# Reading a minibinder's interface with an acylphosphatase

The target is an acylphosphatase from Planctomycetota: MSETHPQSECQRVVVFYAGTVQGVGFRATTKRIAKNHAVTGWVRNEDDGRVQLQTQGNTQAVDGFLGEIASTLAHRIETMTKQAAPVQQDESDFSIQRKLWMQKWSN

The starting design is a 76-residue minibinder: MSKKKKIAVKEFKKIKKENPEFFSSDEGILAVVLGIVEERNPEKNFEEIKKKVKKMSKVDKNDLRDMANELKEEIQ

Predicted complex (target, then binder):
């Protein structure tokens, strides 16, 4: 079904996950899930122990992506926050982001 | 998968086959991965790299642990 109404427009969200989310394959699982949805973005471990996800796509794709993360990783997630963010131009993939010393690995 | 990641997977597999004793502890596994990422020979520099892993912050160790899990999955 091809649509041109506002729900098909691109939107971006910033999500923070807290819980047992680092060092347990959370980012790899998130990237694998992203392949099932028409989204771009990235996921990163934060110094405060959380995982940050930024992702964009149409509303249905983003909601589906976040829903699958929640169901797949429910046992890891204690809290989750979501905020809107400006859409990024020229983002064409979904990646795992790491600190600079590891960055050549991530690409 | 990037060219560097493909090379790292091959190197991880080779080191595991030839040096299984390095993989007997979490710290040893992280030292192998760190050596690969930093392009230092893990086989020659294992003890020095292990000392570096021991001094890493919790978040840096978790990043490294996640990379180790990615490599393990790729060689299965």
């Amino acid at each position: 079904m091809s649509e041109t109404h506002p729900q098909s427009e691109c939107q971006r969200v910033v999500v923070f996950y807290a819980g047992t989310v680092q060092g347990v394959g959370f980012r790899a699982t998130t990237k694998r899930i992203a392949k099932n949805h028409a989204v771009t973005g990235w996921v990163r471990n934060e110094d405060d122990g959380r995982v940050q996800l930024q992702t964009q796509g149409n509303t249905q794709a983003v909601d589906g992506f976040l829903g699958e993360i929640a169901s797949t990783l429910a046992h890891r997630i204690e809290t989750m926050t979501k905020q809107a963010a400006p859409v990024q131009q020229d983002e064409s993939d979904f990646s795992i982001q790491r600190k600079l010393w590891m960055q050549k690995w991530s690409n | 998968m990037s060219k560097k990641k493909k090379i790292a997977v091959k190197e991880f597999k080779k080191i595991k086959k030839e040096n299984p004793e390095f993989f007997s502890s979490d710290e040893g596994i992280l030292a192998v991965v760190l050596g690969i990422v930093e392009e230092r020979n893990p086989e020659k520099n294992f003890e020095e790299i292990k000392k570096k892993v021991k001094k890493m912050s919790k978040v840096d160790k978790n990043d490294l642990r996640d990379m180790a899990n990615e490599l393990k999955e790729e060689i299965q």

The site on the target takes in a loop from Q22 to G25, helical residues F26, R27, A28, K31 and R32, and a further helical group of W101, M102, K104 and W105. Strand residues N45, E46, G49 and I96 and loop residues D47 and R98 complete it.

All structures and binding changes here are a model's predictions, not observations. Each candidate mutates the running best binder and is compared with it. The starting design has no reliable modelled placement on the target, so its residues have no assignable contacts.

## Binder helices 1 and 3

Problem: Categorise A to S at position 8, in helix 1: affinity-enhancing, affinity-reducing, or affinity-neutral.

Solution: Predicted to be affinity-neutral. The added hydroxyl leaves the binder without a settled position, and the starting design stays the running best.

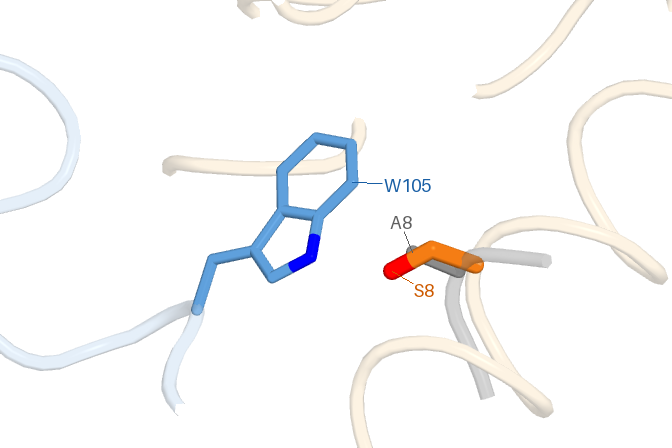
A to S at position 8 is shown with target W105, with the old side chain gray, the new one orange and target residues blue. Here and below, any dashes link polar atoms that lie close in one sampled model; some don't hold up in repeat predictions, and the text doesn't count them.

Problem: What's the likely effect of V to A at position 37, in helix 3?

Solution: No real change is predicted. The smaller side chain also yields no dependable placement, so V37 stays.

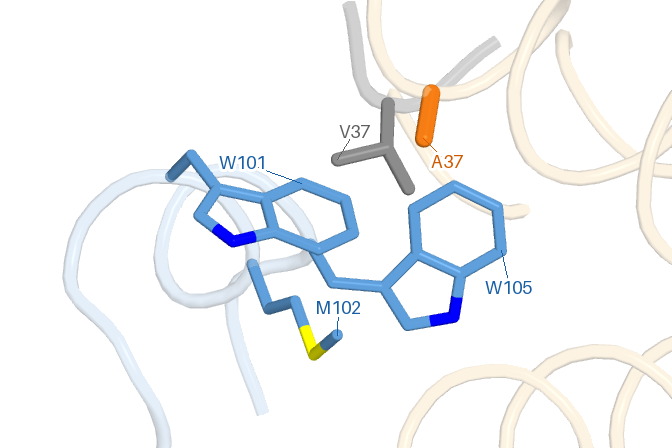
V to A at position 37 is shown with target W101, M102 and W105.

## Position 69 in helix 5

Problem: Does N to L at position 69 favour binding or disfavour it?

Solution: It strongly favours predicted binding. The binder now docks, with L69 against target V24 and G25. Leucine probably suits this nonpolar patch better than a polar amide does. This candidate becomes the running best.

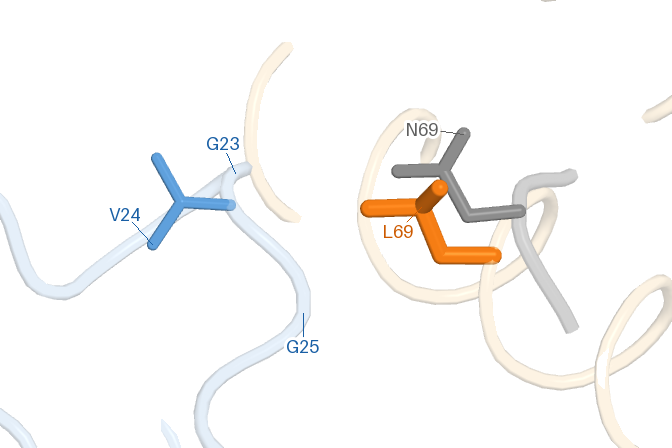
N to L at position 69 is shown with target G23, V24 and G25.

Problem: Binder L69 rests on target V24 and G25. Rate L to E at position 69: helps, hurts, or neutral?

Solution: It hurts predicted binding badly, and the model can no longer place the binder with confidence. Those target side chains offer no partner for a charge, which may explain the loss. L69 stays.

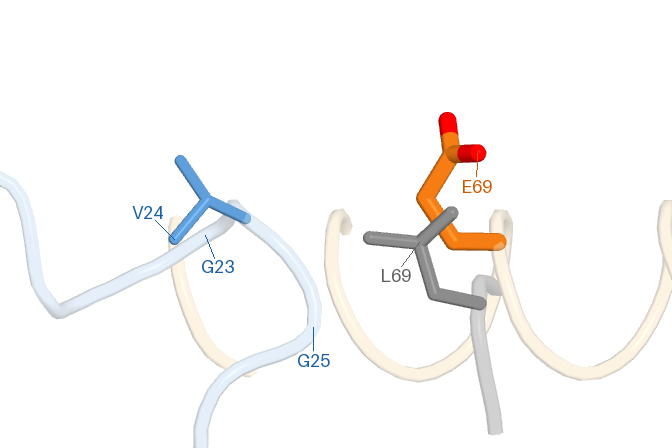
L to E at position 69 is shown with target G23, V24 and G25.

## Around the target's R98 to W105 stretch

Problem: In binder helix 1, K4 grazes target K104, while E11 makes no lasting contact. Categorise K to F at position 4 together with E to V at position 11.

Solution: Predicted to be affinity-enhancing, and both mutations carry forward. F4 lies against target K104 and W105, V11 makes no lasting contact, and binder K5 loses its contact with W105. An aromatic ring plausibly suits this surface better than another positive charge, but neither mutation is tested alone.

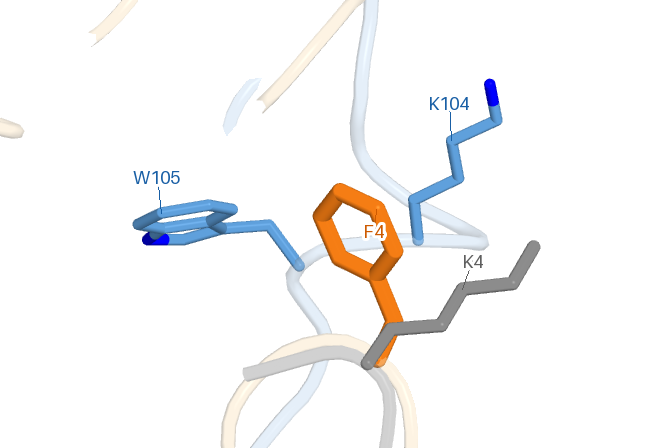
K to F at position 4 is shown with target K104 and W105.

Problem: Binder D63, in helix 5, forms a salt bridge with target R27. What's the likely effect of D to Q at position 63?

Solution: A gain in predicted binding, giving a new running best. Q63 hydrogen-bonds to R27 and leans on target W101. The binder also shifts: its F4 moves from target W105 to M102, while its L34 and E38 meet W105. The longer, neutral side chain may repay the lost salt bridge by reaching both arginine and tryptophan.

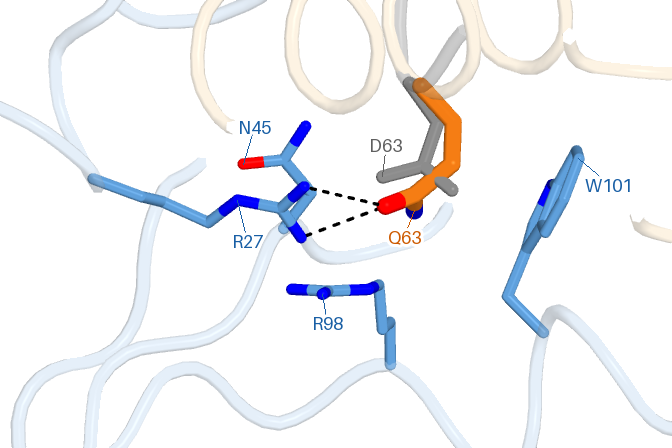
D to Q at position 63 is shown with target R27, N45, R98 and W101.

Problem: In binder helix 1, K5 sits near the like charge of target K31, and I15 has no consistent target contact. Does K to M at position 5, with I to A at position 15, favour binding or disfavour it?

Solution: The model says it favours it, and both mutations join the running best. M5 rests against target R98, A15 still lacks a consistent contact, and binder E70 gains packing against target R27. Relief of charge repulsion is a reasonable explanation, though the credit cannot be divided between the two.

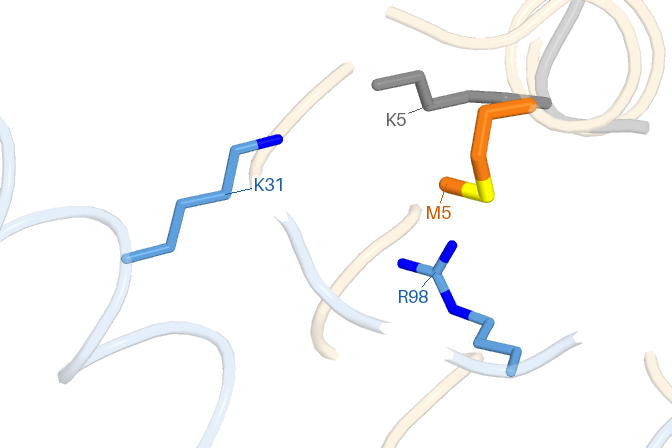
K to M at position 5 is shown with target K31 and R98.

## Helix 5 against the target's loop and arginines

Problem: Binder E70 forms salt bridges with target R27 and R98 and nestles against R27, A28 and I96. Rate E to R at position 70.

Solution: It hurts predicted binding severely, leaving no trustworthy placement. A positive charge between two arginines presumably turns attraction into repulsion. E70 stays.

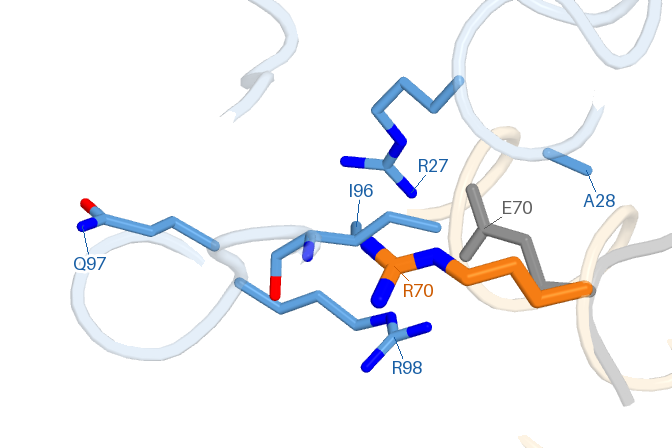
E to R at position 70, overlaid on the earlier pose, is shown with target R27, A28, I96 and R98.

Problem: Binder N62 lies against target Q22 and G23. Categorise N to L at position 62.

Solution: Predicted to be strongly affinity-reducing, with the docking now uncertain. This edge of the loop may need a compact polar neighbour. N62 stays.

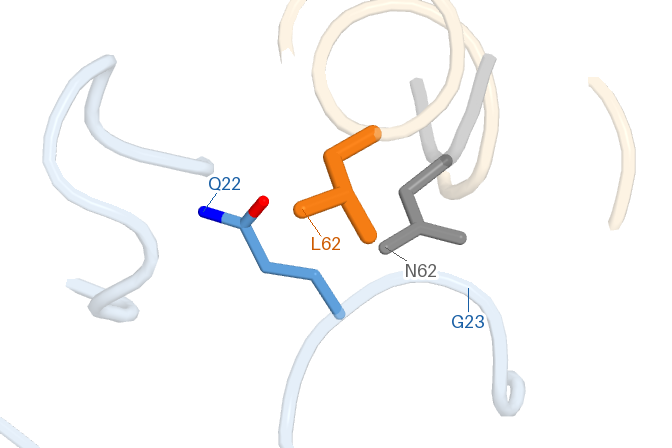
N to L at position 62, overlaid on the earlier pose, is shown with target Q22 and G23.

Problem: Binder D66 touches target G23 and hydrogen-bonds to N45 and to the backbone of G23, V24 and G25. What's the likely effect of D to L at position 66?

Solution: A large predicted loss, and no clear bound arrangement remains. A carboxylate can accept hydrogen bonds from several backbone NH groups, whereas leucine would probably cover them without satisfying any. D66 stays.

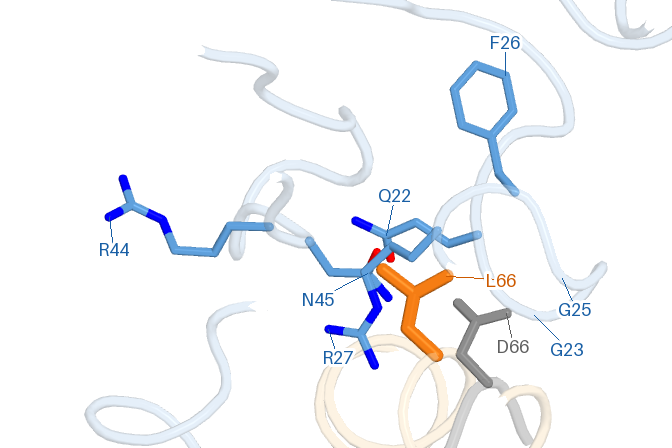
D to L at position 66, overlaid on the earlier pose, is shown with target Q22, G23, G25, F26, R27 and N45.

Problem: Binder E70 both packs against the target and pairs with its R27 and R98. Does E to L at position 70 favour binding or disfavour it?

Solution: It strongly disfavours predicted binding, and the binder loses its defined position. Since a neutral replacement also fares poorly, the negative charge itself appears to matter. E70 is kept.

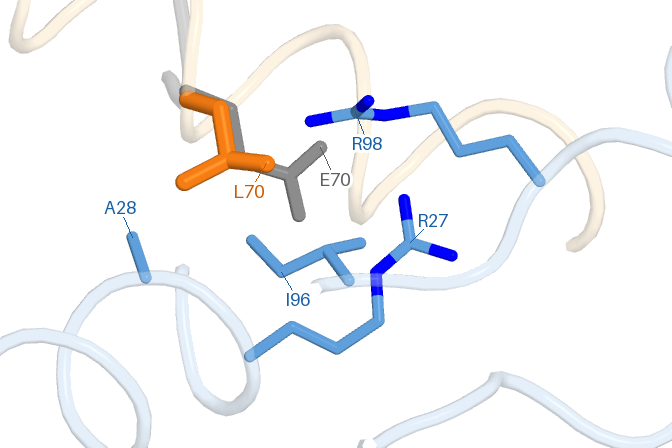
E to L at position 70, overlaid on the earlier pose, is shown with target R27, A28, I96 and R98.

Problem: In the running best, L69 contacts target V24. Rate L to M at position 69.

Solution: It hurts greatly in the prediction, which finds no secure docking. Methionine is nonpolar too, so leucine's branched shape may matter as well as its chemistry. L69 is kept.

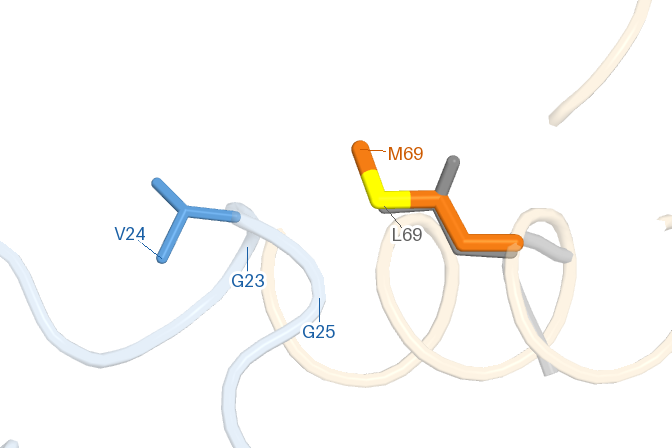
L to M at position 69 is shown with target G23, V24 and G25.

Problem: Binder N62 borders target Q22 and G23. Categorise N to E at position 62.

Solution: Sharply affinity-reducing in the model, with no reliable placement. Both a nonpolar and a charged substitute fall short, suggesting a preference for a small neutral amide, though the contacts do not show why. N62 is kept.

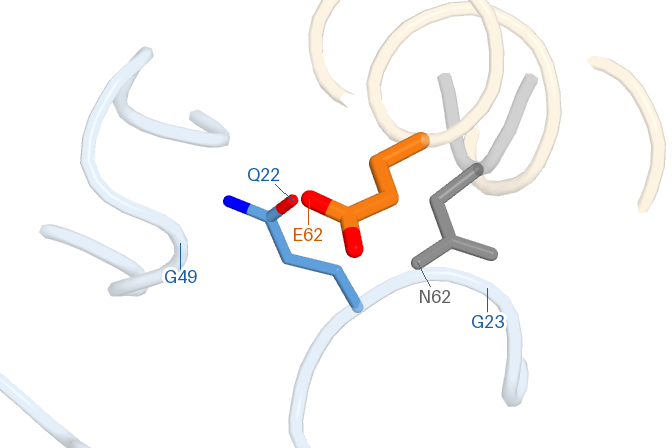
N to E at position 62, overlaid on the earlier pose, is shown with target Q22, G23 and G49.

Problem: Binder F4 rests on target M102, and D66 hydrogen-bonds to the G23 to G25 backbone and N45. What's the likely effect of F to L at position 4 with D to E at position 66?

Solution: A steep loss is predicted, along with any definite docking. Glutamate keeps the charge but may be too long for the loop's hydrogen bonds. Losing the aromatic ring could also contribute. Neither mutation is retained.

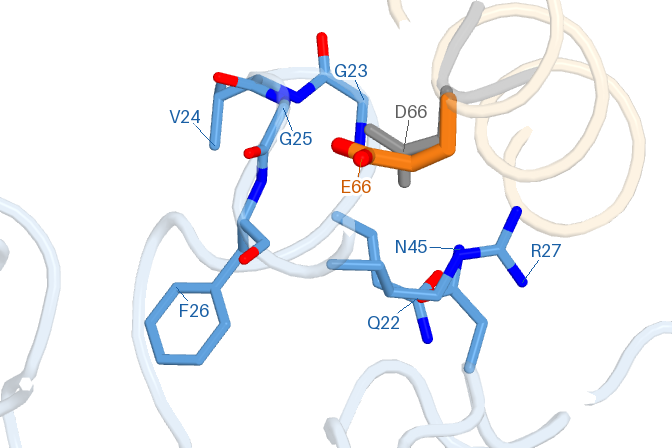
D to E at position 66, overlaid on the earlier pose, is shown with target residues Q22 to R27 and N45.

Problem: Binder R65 touches target G23, and E70 bridges target R27 and R98. Does R to Y at position 65, with E to K at position 70, favour binding or disfavour it?

Solution: It heavily disfavours predicted binding, and the placement becomes unreliable. Charge reversal at position 70 could account for this, as with arginine, so the tyrosine's own effect is unknown. Both mutations are dropped.

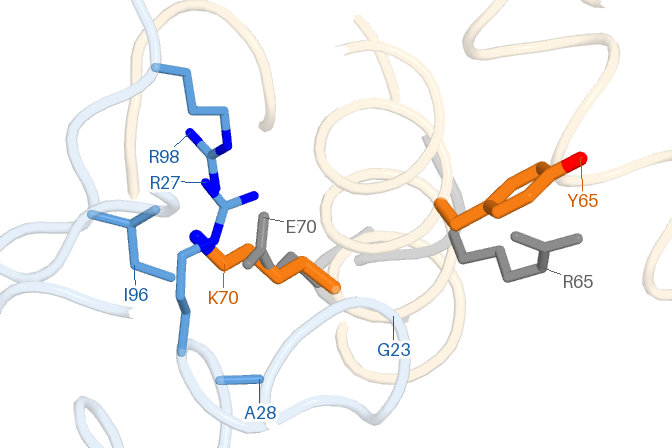
E to K at position 70 and R to Y at position 65, overlaid on the earlier pose, are shown with target G23, R27, A28, I96 and R98.

## Helices 1 and 5 across the site

Problem: Binder M5, in helix 1, lies against target R98. Rate M to P at position 5.

Solution: It hurts predicted binding substantially. The binder still docks, but P5 meets target W105 instead. Proline lacks a backbone NH and may distort the helix, besides lacking methionine's reach. M5 stays.

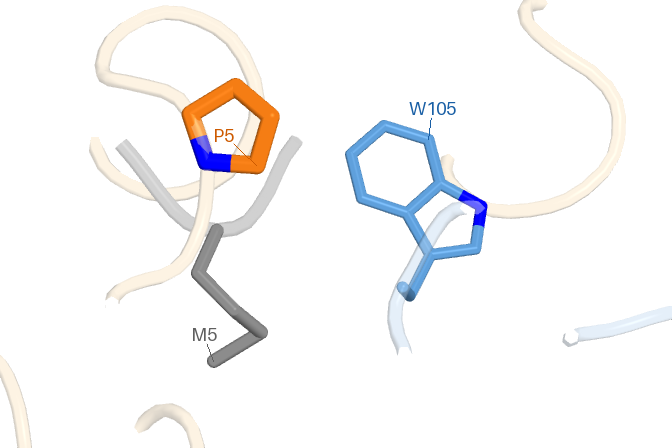
M to P at position 5 is shown with target W105, with the old binder overlaid on the new pose.

Problem: In binder helix 5, L64 presses on target W101, and E73 forms a salt bridge with target R32. Categorise L to I at position 64 with E to L at position 73.

Solution: Predicted to be markedly affinity-reducing. I64 only skims target W101 and M102, L73 merely brushes A28, and binder E70 stops packing against R27. Looser packing and the missing salt bridge could each contribute. The running best is unchanged.

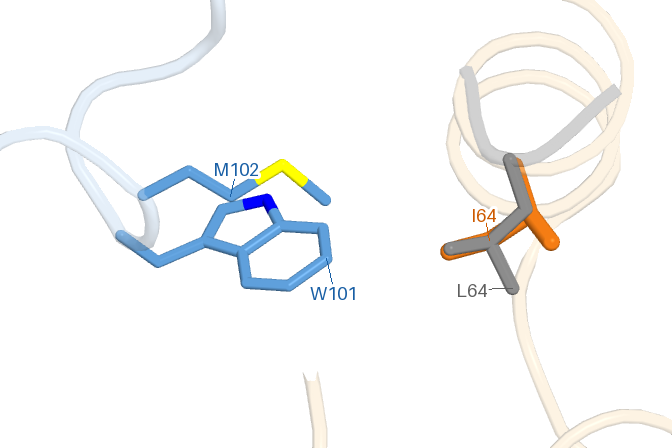
L to I at position 64 is shown with target W101 and M102.

Problem: Binder E73 pairs with target R32. What's the likely effect of E to M at position 73 alone?

Solution: A large loss in predicted binding, with no convincing placement. Methionine cannot form a salt bridge, which suggests that this ion pair matters even near the binder's end. E73 stays.

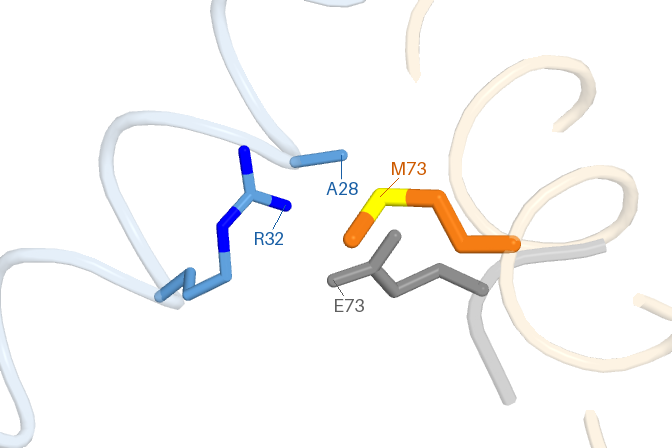
E to M at position 73, overlaid on the earlier pose, is shown with target A28 and R32.

Problem: Binder L69 sits against target V24. Does L to V at position 69 favour binding or disfavour it?

Solution: It strongly disfavours predicted binding, and the docking is again uncertain. Valine is shorter and less suited to helices. With asparagine, glutamate and methionine also faring poorly, leucine's particular combination of reach, shape and nonpolarity seems to count. L69 stays.

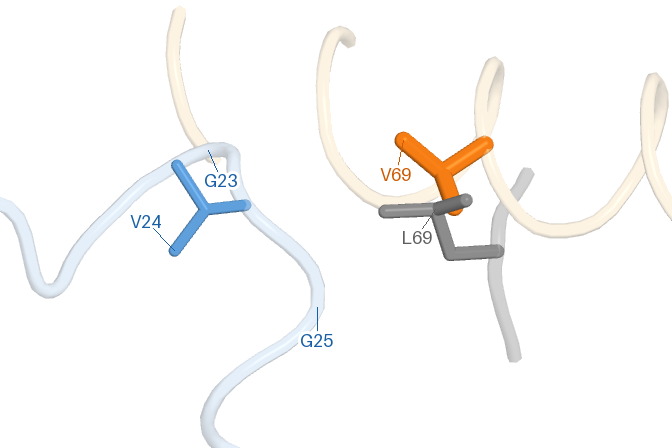
L to V at position 69 is shown with target G23, V24 and G25.

## What this target wants from a binder

The best design overall carries F4, M5, V11, A15, Q63 and L69. It has a confidently modelled interface and far better predicted binding than the start.

Its sequence is: MSKFMKIAVKVFKKAKKENPEFFSSDEGILAVVLGIVEERNPEKNFEEIKKKVKKMSKVDKNQLRDMALELKEEIQ

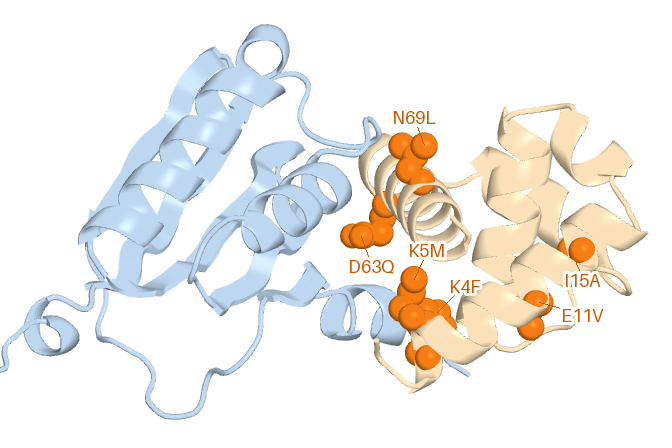
The final complex is shown with the target pale blue, the binder pale orange and the side chains that differ from the start as orange spheres.

The predictions favour an interface carried by binder helix 5. Against the target's Q22 to G25 loop, they favour a compact amide at position 62, aspartate at 66 for backbone hydrogen bonds, and leucine at 69 on V24. Facing the target's positive charges, they favour glutamate at 70 for R27 and R98 and at 73 for R32. Binder E74 also pairs with target K31, though it is untested.

At position 63, the model prefers glutamine, which reaches both R27 and W101 on the target. Nonpolar packing surrounds the target's R98 to W105 stretch, involving binder F4, M5, L34, V37, M56, L64 and M67. The gains with F4 and M5 each come with a second mutation, so their individual value is less certain.

The predictions argue against removing the negative charge at binder positions 66, 70 or 73, placing leucine or glutamate at 62, or putting proline at 5. They also discourage even similar nonpolar substitutes for leucine at 69.